Reshaping a nanobody against a HicA family toxin

The target is an addiction module toxin of the HicA family from Candidatus Taylorbacteria, possibly a single domain of it: MRIKLTNFTPDDVLAMFMRLGGFKISQGSKHIKVTHTTSGKATTIPRHSRVDPYILRSIINHFIVKELGYKIDDVYSSLKKQTKSLTR

The starting nanobody is: EVQLVESGGGLVQPGGSLRLSCAASGRTGSTFAKGWYRQAPGKGRELVAGIDVDDDITGYADSVKGRFTISRDNAKNTLYLQMNSLRPEDTAVYYCAFFLDYDPGGTFIPYSYWGQGTLVTVSS

Co-folded model of the target and the binder:
Amino acid sequence: MRIKLTNFTPDDVLAMFMRLGGFKISQGSKHIKVTHTTSGKATTIPRHSRVDPYILRSIINHFIVKELGYKIDDVYSSLKKQTKSLTR
Amino acid sequence: EVQLVESGGGLVQPGGSLRLSCAASGRTGSTFAKGWYRQAPGKGRELVAGIDVDDDITGYADSVKGRFTISRDNAKNTLYLQMNSLRPEDTAVYYCAFFLDYDPGGTFIPYSYWGQGTLVTVSS
Repeated sequence: MRIKLTNFTPDDVLAMFMRLGGFKISQGSKHIKVTHTTSGKATTIPRHSRVDPYILRSIINHFIVKELGYKIDDVYSSLKKQTKSLTR
Repeated sequence: EVQLVESGGGLVQPGGSLRLSCAASGRTGSTFAKGWYRQAPGKGRELVAGIDVDDDITGYADSVKGRFTISRDNAKNTLYLQMNSLRPEDTAVYYCAFFLDYDPGGTFIPYSYWGQGTLVTVSS
């Protein structure tokens, strides 16, 4: 199932980067820029929407794991899903 | 630059079927995934079905599993959504999206192209 990365916010993704370590945050106009400190490589996170599942999967698989060499298990351990338990 | 044009929407009775098409033009070679989304009146846009380009693994929202099928025809550069057993709650504007990565010299930008949408109305 490739739709499991739903309902993550930009703050959830930012916290994932901080838990992983090796990243710094800088301000953008409509985006948060996350820079990998040793390589200087960066990505962006939108400030005002839920993160699209395919966008998040690309950041995880293609940027963090493939390009930067982090282990996928460490990434998923660092990613906390927002839990919705509210009933009407 | 990629342009996506959806077609095949319309008015259909409950229990009916429609096939949506998404014709792509331009440079699509870096696409890693394609999807169909929908947005009902007063609601947010949701992912309905997706397909991975390199292995054709598909995924569906629970509300459409068993009724909708995503497929593609690479020769025509076209993405499809076959919708069967339609229900009034499937009424929405349907959008296709293509996802790709763009990395211009050290800034990784996951990127998406979107069509204009095609309206599907399921009503008696």

The site on the target spans helical residues P53, Y54, I55, R57, S58, I59, H62, F63 and E67, strand residues K33 and K41 to T44, and loop residues M1, R2, I3 and D52. Numbering runs sequentially along each chain and follows no antibody scheme. All structures and outcomes here come from computation, not experiment. Each mutant is made from the best design so far and compared with it.

Q: What does F32S/G106D/Y111Q do? Binder F32 in CDR1 rests on target S58 and H62. In CDR3, G106 hydrogen-bonds backbone to backbone with target A42, and Y111 grazes target I55.

A: The mutant ranks far worse and cannot be placed reliably on the target. Losing the F32 ring or the flexibility of G106 could matter, but the effects cannot be separated.

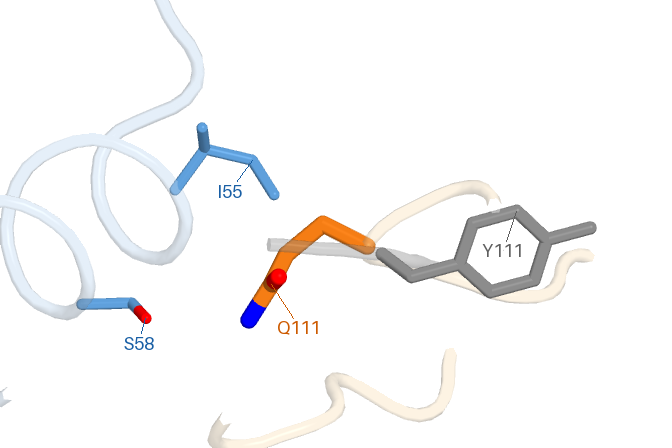
Y111Q laid onto the earlier pose near target I55 and S58, with the old side chain gray, the new one orange and target residues blue. Each close-up shows one of several predicted models, with close polar atoms joined by dashes; the text goes by what most predictions agree on, which may be fewer bonds.

Q: Binder P110 in CDR3 nestles against target I55 and I59. How does P110M fare?

A: Predicted binding is far weaker, with no trustworthy pose. Methionine is also hydrophobic, so proline's compact shape or its restraint on the loop probably matters.

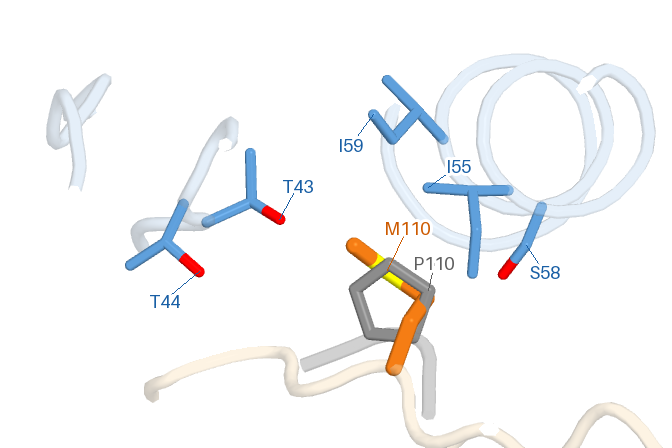
P110M near target T43, T44, I55, S58 and I59.

Q: What about F99G/D101P in CDR3? Binder F99 covers target D52, Y54 and I55, while D101 touches target H62 and hydrogen-bonds to it and S58.

A: It ranks far worse, and its placement is uncertain. Glycine removes a large contact surface, and proline removes a hydrogen-bonding side chain while constraining the backbone. Either could be responsible.

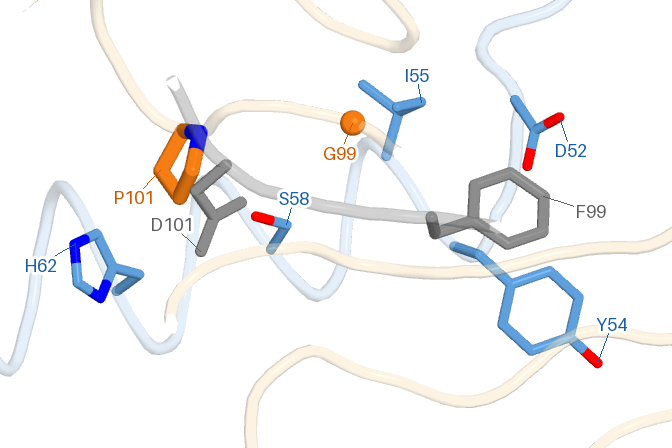
F99G/D101P near target D52, Y54, I55, S58 and H62.

Q: Binder F108 in CDR3 lies against target T43, S58, H62 and F63, with backbone hydrogen bonds to A42 and T43. What follows from F108R?

A: Much weaker predicted binding, without a dependable pose. A flexible, charged side chain probably suits this partly aromatic niche less well than a flat, nonpolar ring.

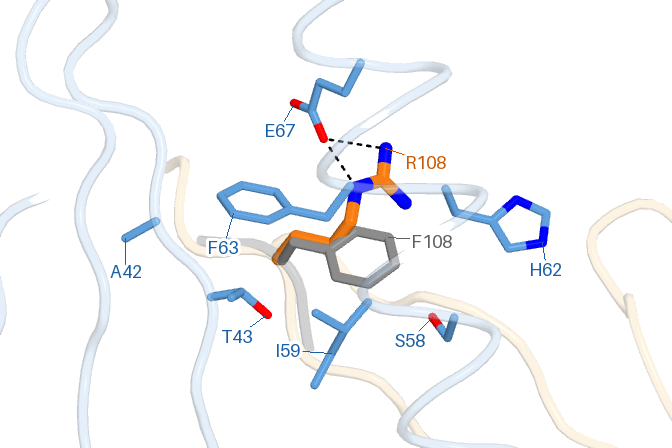
F108R near target A42, T43, S58, I59, H62, F63 and E67.

Q: How does D52R compare? Binder D52 in CDR2 forms salt bridges with target R2 and R57.

A: It ranks far worse, and no clear binding arrangement emerges. Reversing the charge likely turns attraction to those arginines into repulsion.

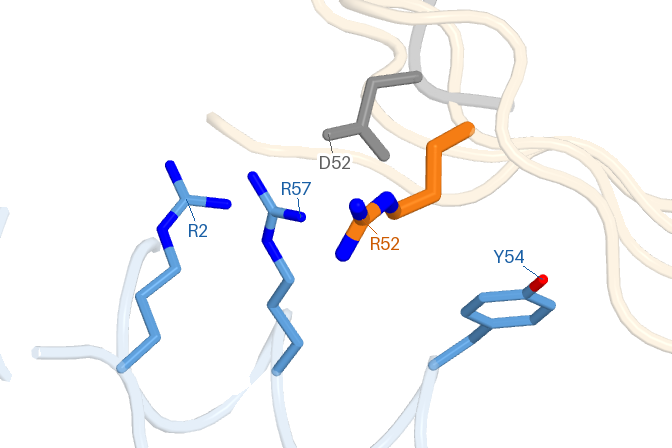
Binder D52R near target R2, Y54 and R57.

Q: What happens with I51L/D55S/F99Q? In CDR2, binder I51 brushes target Y54 and D55 pairs with target R2. F99 lies over target D52, Y54 and I55.

A: Predicted binding is far weaker and the pose unreliable. An acidic group and an aromatic ring disappear together, so no single substitution can be blamed.

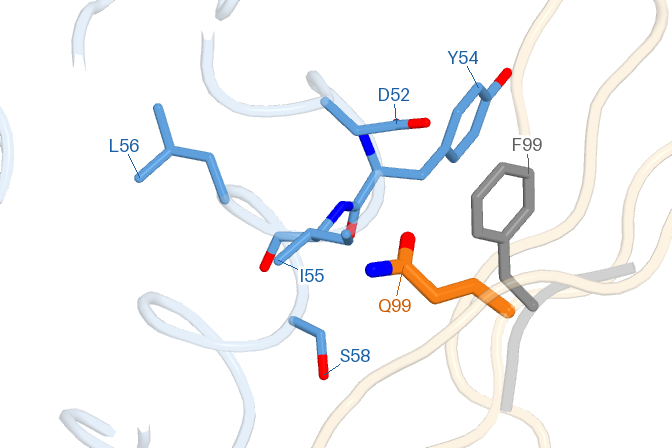
F99Q near target D52, Y54, I55, L56 and S58.

Q: Binder G50 in CDR2 makes only faint contact with target Y54. What does G50F bring?

A: A far worse ranking, with no convincing pose. Glycine may be leaving room for target Y54 that a bulky ring would occupy.

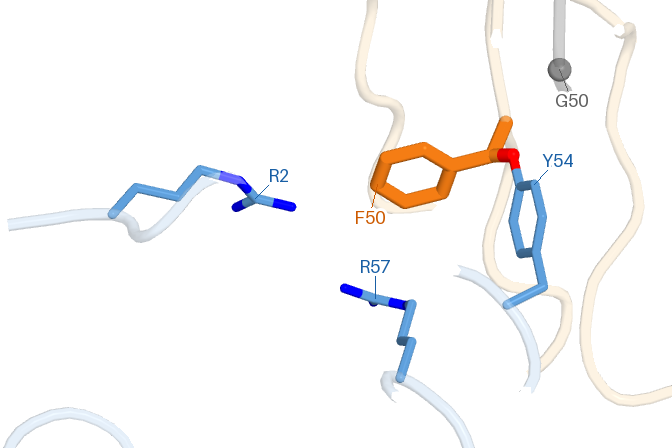
G50F near target R2, Y54 and R57.

Q: What is the effect of F32I, which replaces the binder ring against target S58 and H62?

A: This mutant also ranks far worse and cannot be positioned with confidence. Hydrophobicity alone seems insufficient, perhaps because branched isoleucine lacks the ring's reach and flat face.

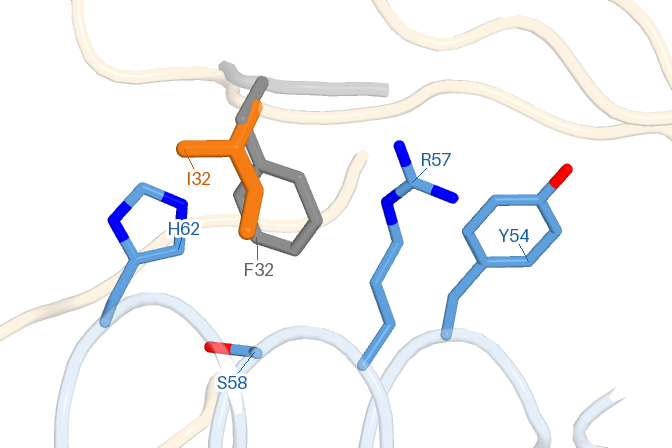
F32I near target Y54, R57, S58 and H62.

Q: Binder D103 in CDR3 sits close to target E67, another negative charge. How does D103Y fare?

A: It ranks better and becomes the best design so far. Y103 lies against target E67 and hydrogen-bonds to it, while binder P110 gains contact with target S58. The likely benefit is exchanging repulsion for a favorable contact.

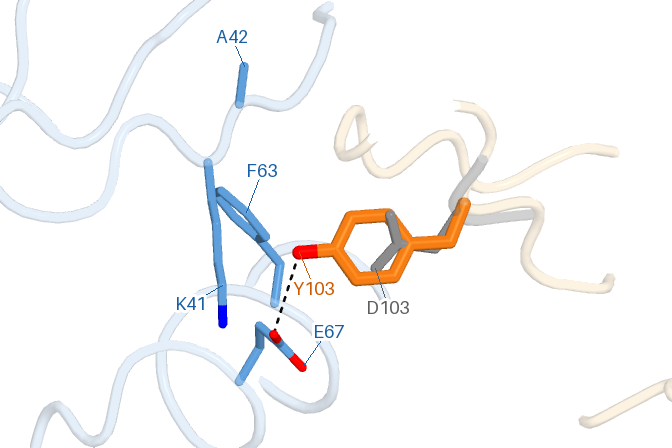
D103Y near target K41, A42, F63 and E67.

Q: With Y103 in place, binder D52 has a salt bridge to target R57. What does D52Y do?

A: Predicted binding is weaker, so the aspartate stays. The tyrosine meets target Y54 and R57 and hydrogen-bonds to R57, but these contacts apparently do not repay the lost charge pairing.

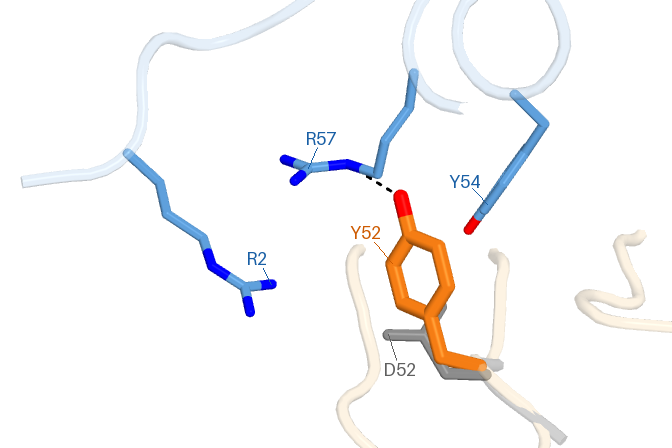
Binder D52Y near target R2, Y54 and R57.

Q: What about G50T, at the binder glycine that skims target Y54?

A: It ranks far worse, leaving the pose in doubt. Threonine is much smaller than phenylalanine, which suggests that even modest bulk is hard to accommodate here.

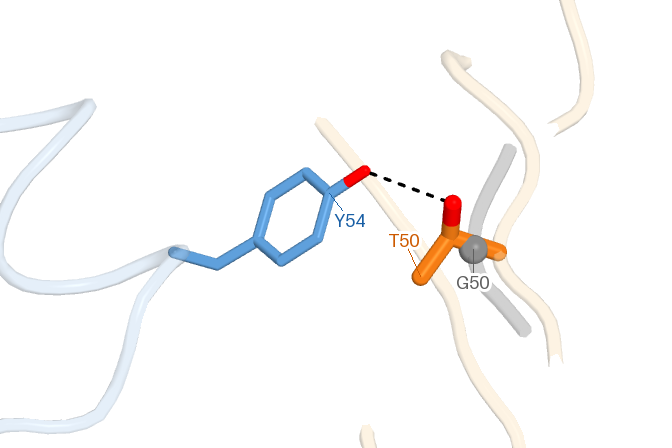
G50T near target Y54.

Q: How does L100I/Y111E in CDR3 compare? Binder L100 has no persistent target contact, and Y111 only grazes target I55.

A: Predicted binding is stronger, and both substitutions are carried forward. I100 still lacks a steady contact, and E111 still just brushes target I55. Elsewhere, binder F32 gains contact with target Y54, and D101 stops packing against target H62. The contacts neither clearly explain the gain nor show which substitution provides it.

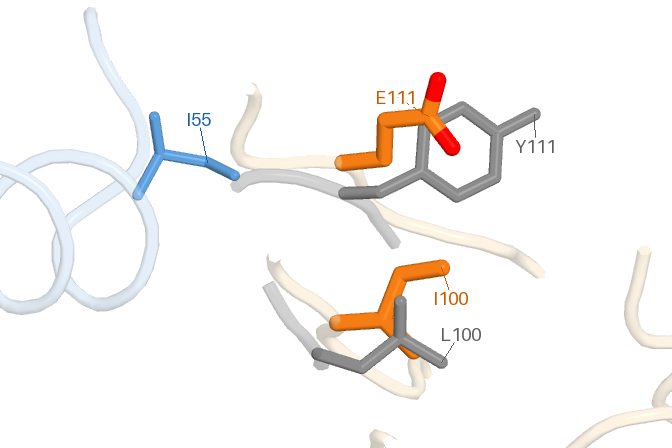
L100I/Y111E near target I55.

Q: What comes of F99T, replacing the binder ring that spans target D52, Y54 and I55?

A: The mutant ranks worse and is set aside. T99 keeps target Y54 and I55 but loses D52, while binder F32 picks up target R57 and framework L47 picks up target I3. The smaller side chain probably covers this patch less fully.

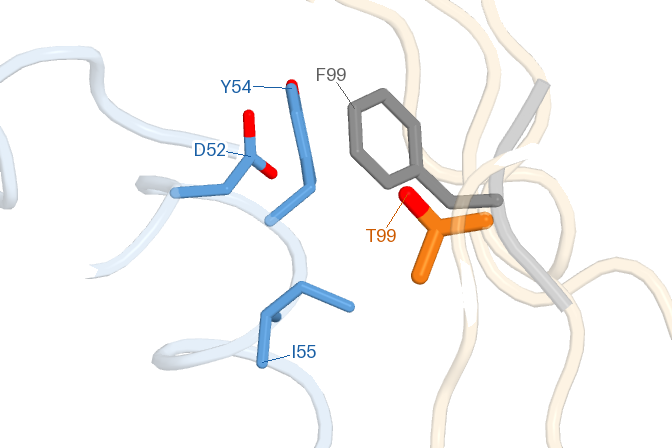
F99T near target D52, Y54 and I55.

Q: Binder K34 in CDR1 is in marginal contact with target Y54. What does K34N do?

A: Predicted binding is far weaker. N34 has no lasting target contact, the pose shifts, and binder I51 loses a backbone hydrogen bond to target Y54. Lysine may support the binding surface indirectly.

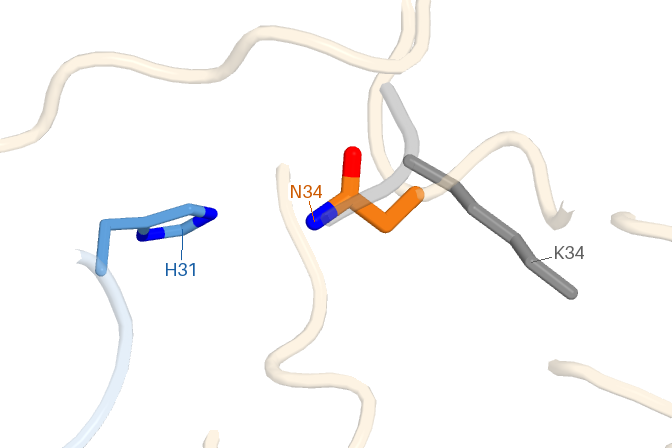
K34N near target H31, with the old binder laid onto the new pose.

Q: And F32Y/G50Q? Binder F32 now touches target Y54, S58 and H62, and G50 lies at the edge of Y54.

A: The pair ranks far worse and yields no reliable pose. Crowding at position 50 would fit the earlier mutants, so this says little about tyrosine at 32.

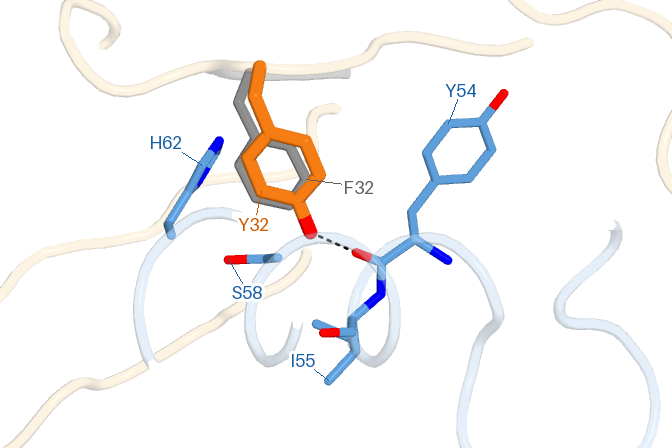
F32Y near target Y54, I55, S58 and H62.

Q: Binder P104 in CDR3 makes no steady contact with the target. How does P104D fare?

A: It ranks better and is now the best design so far. D104 makes no steady contact either, so contacts do not explain the result. Altered loop flexibility or attraction to the basic target might contribute.

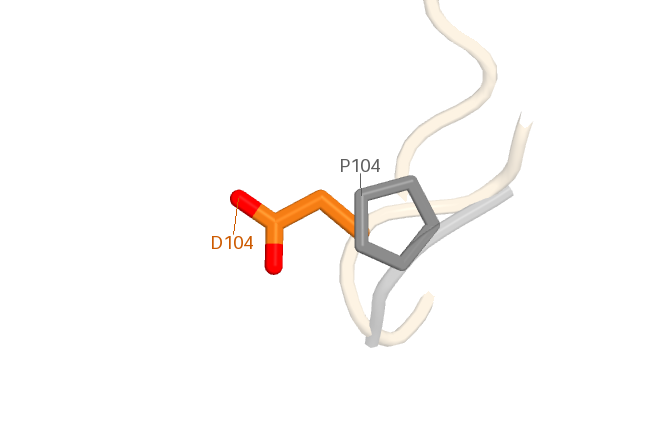
P104D, with no target residue close enough to be drawn.

Q: What does G50D do at the binder position that lightly touches target Y54?

A: Predicted binding is far weaker. D50 forms a salt bridge with target R2 and both contacts and hydrogen-bonds to Y54. However, binder framework Y37 loses its hydrogen bond and packing with target D52, and F99 loses target I55. A side chain here seems to displace more valuable contacts, consistent with a shortage of room.

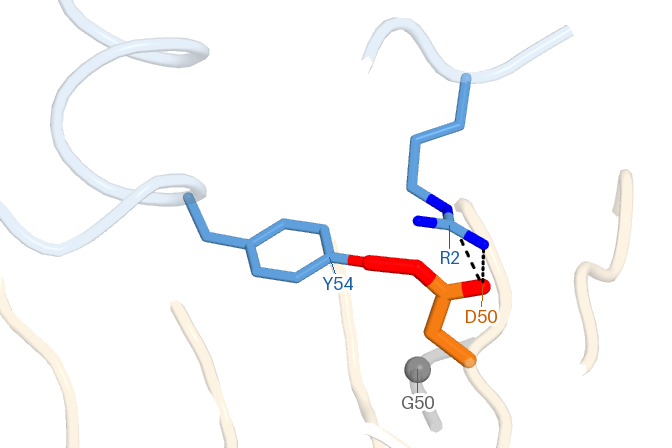
G50D near target R2 and Y54.

Q: What happens with D52E/D55T/D101F? Binder D52 pairs with target R57, D55 now has no steady target contact, and D101 hydrogen-bonds to target S58 and H62.

A: The mutant ranks better, and all three substitutions are kept. E52 retains the salt bridge, T55 has no regular partner, and F101 trades the hydrogen bonds for packing against target H62. In the binder framework, Y60 gains backbone hydrogen bonds with target M1 and I3, and D62 gains a salt bridge with target R2. Binder Y103 stops packing against target E67. The ring and the new framework contacts may both help, but no substitution is tested alone.

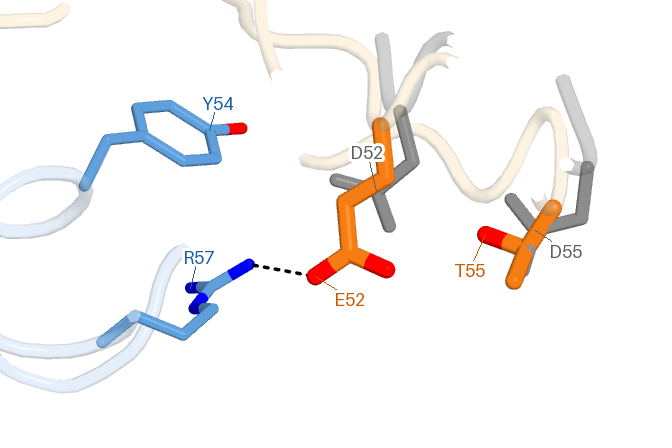
Binder D52E/D55T near target Y54 and R57.

The best design overall carries D52E/D55T/L100I/D101F/D103Y/P104D/Y111E. It ranks far better than the start, with a confidently predicted interface, and its sequence is: EVQLVESGGGLVQPGGSLRLSCAASGRTGSTFAKGWYRQAPGKGRELVAGIEVDTDITGYADSVKGRFTISRDNAKNTLYLQMNSLRPEDTAVYYCAFFIFYYDGGTFIPESYWGQGTLVTVSS

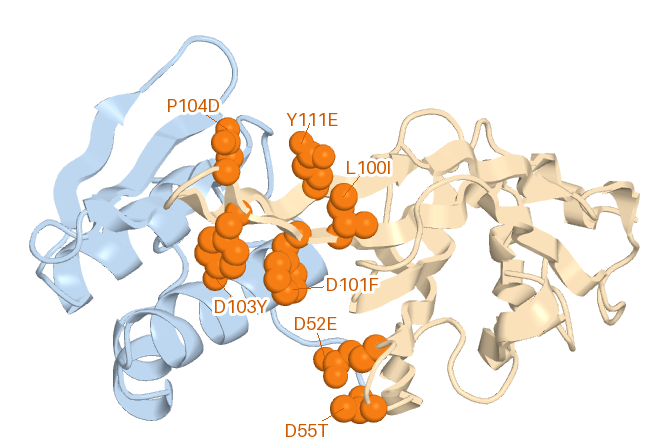
The final complex, with the target pale blue, the binder pale orange and side chains that differ from the start as orange spheres.

Q: What does this target want from a binder?

A: The predictions favor nonpolar rings along the target's helical face: binder F99 over target D52, Y54 and I55, F32 against Y54 and S58, F108 among T43, S58, I59, H62 and F63, and P110 against I55 and I59. Binder F101 fits beside target H62, though its own contribution is unknown.

Around this core, they favor an acidic residue at binder 52 facing target R57, and tyrosine over aspartate at binder 103 near target E67. The final model also joins the backbones of binder G106 and F108 to the target strand at A42 to T44. The framework contributes too, with binder Y37 at target D52, L47 against I3, P53 and Y54, and Y60 and D62 along the target's N terminus.

The predictions argue against adding a side chain at binder G50, swapping K34 for asparagine, removing the core rings or placing like charges together. New contacts, as G50D shows, need not mean stronger predicted binding when established ones are lost.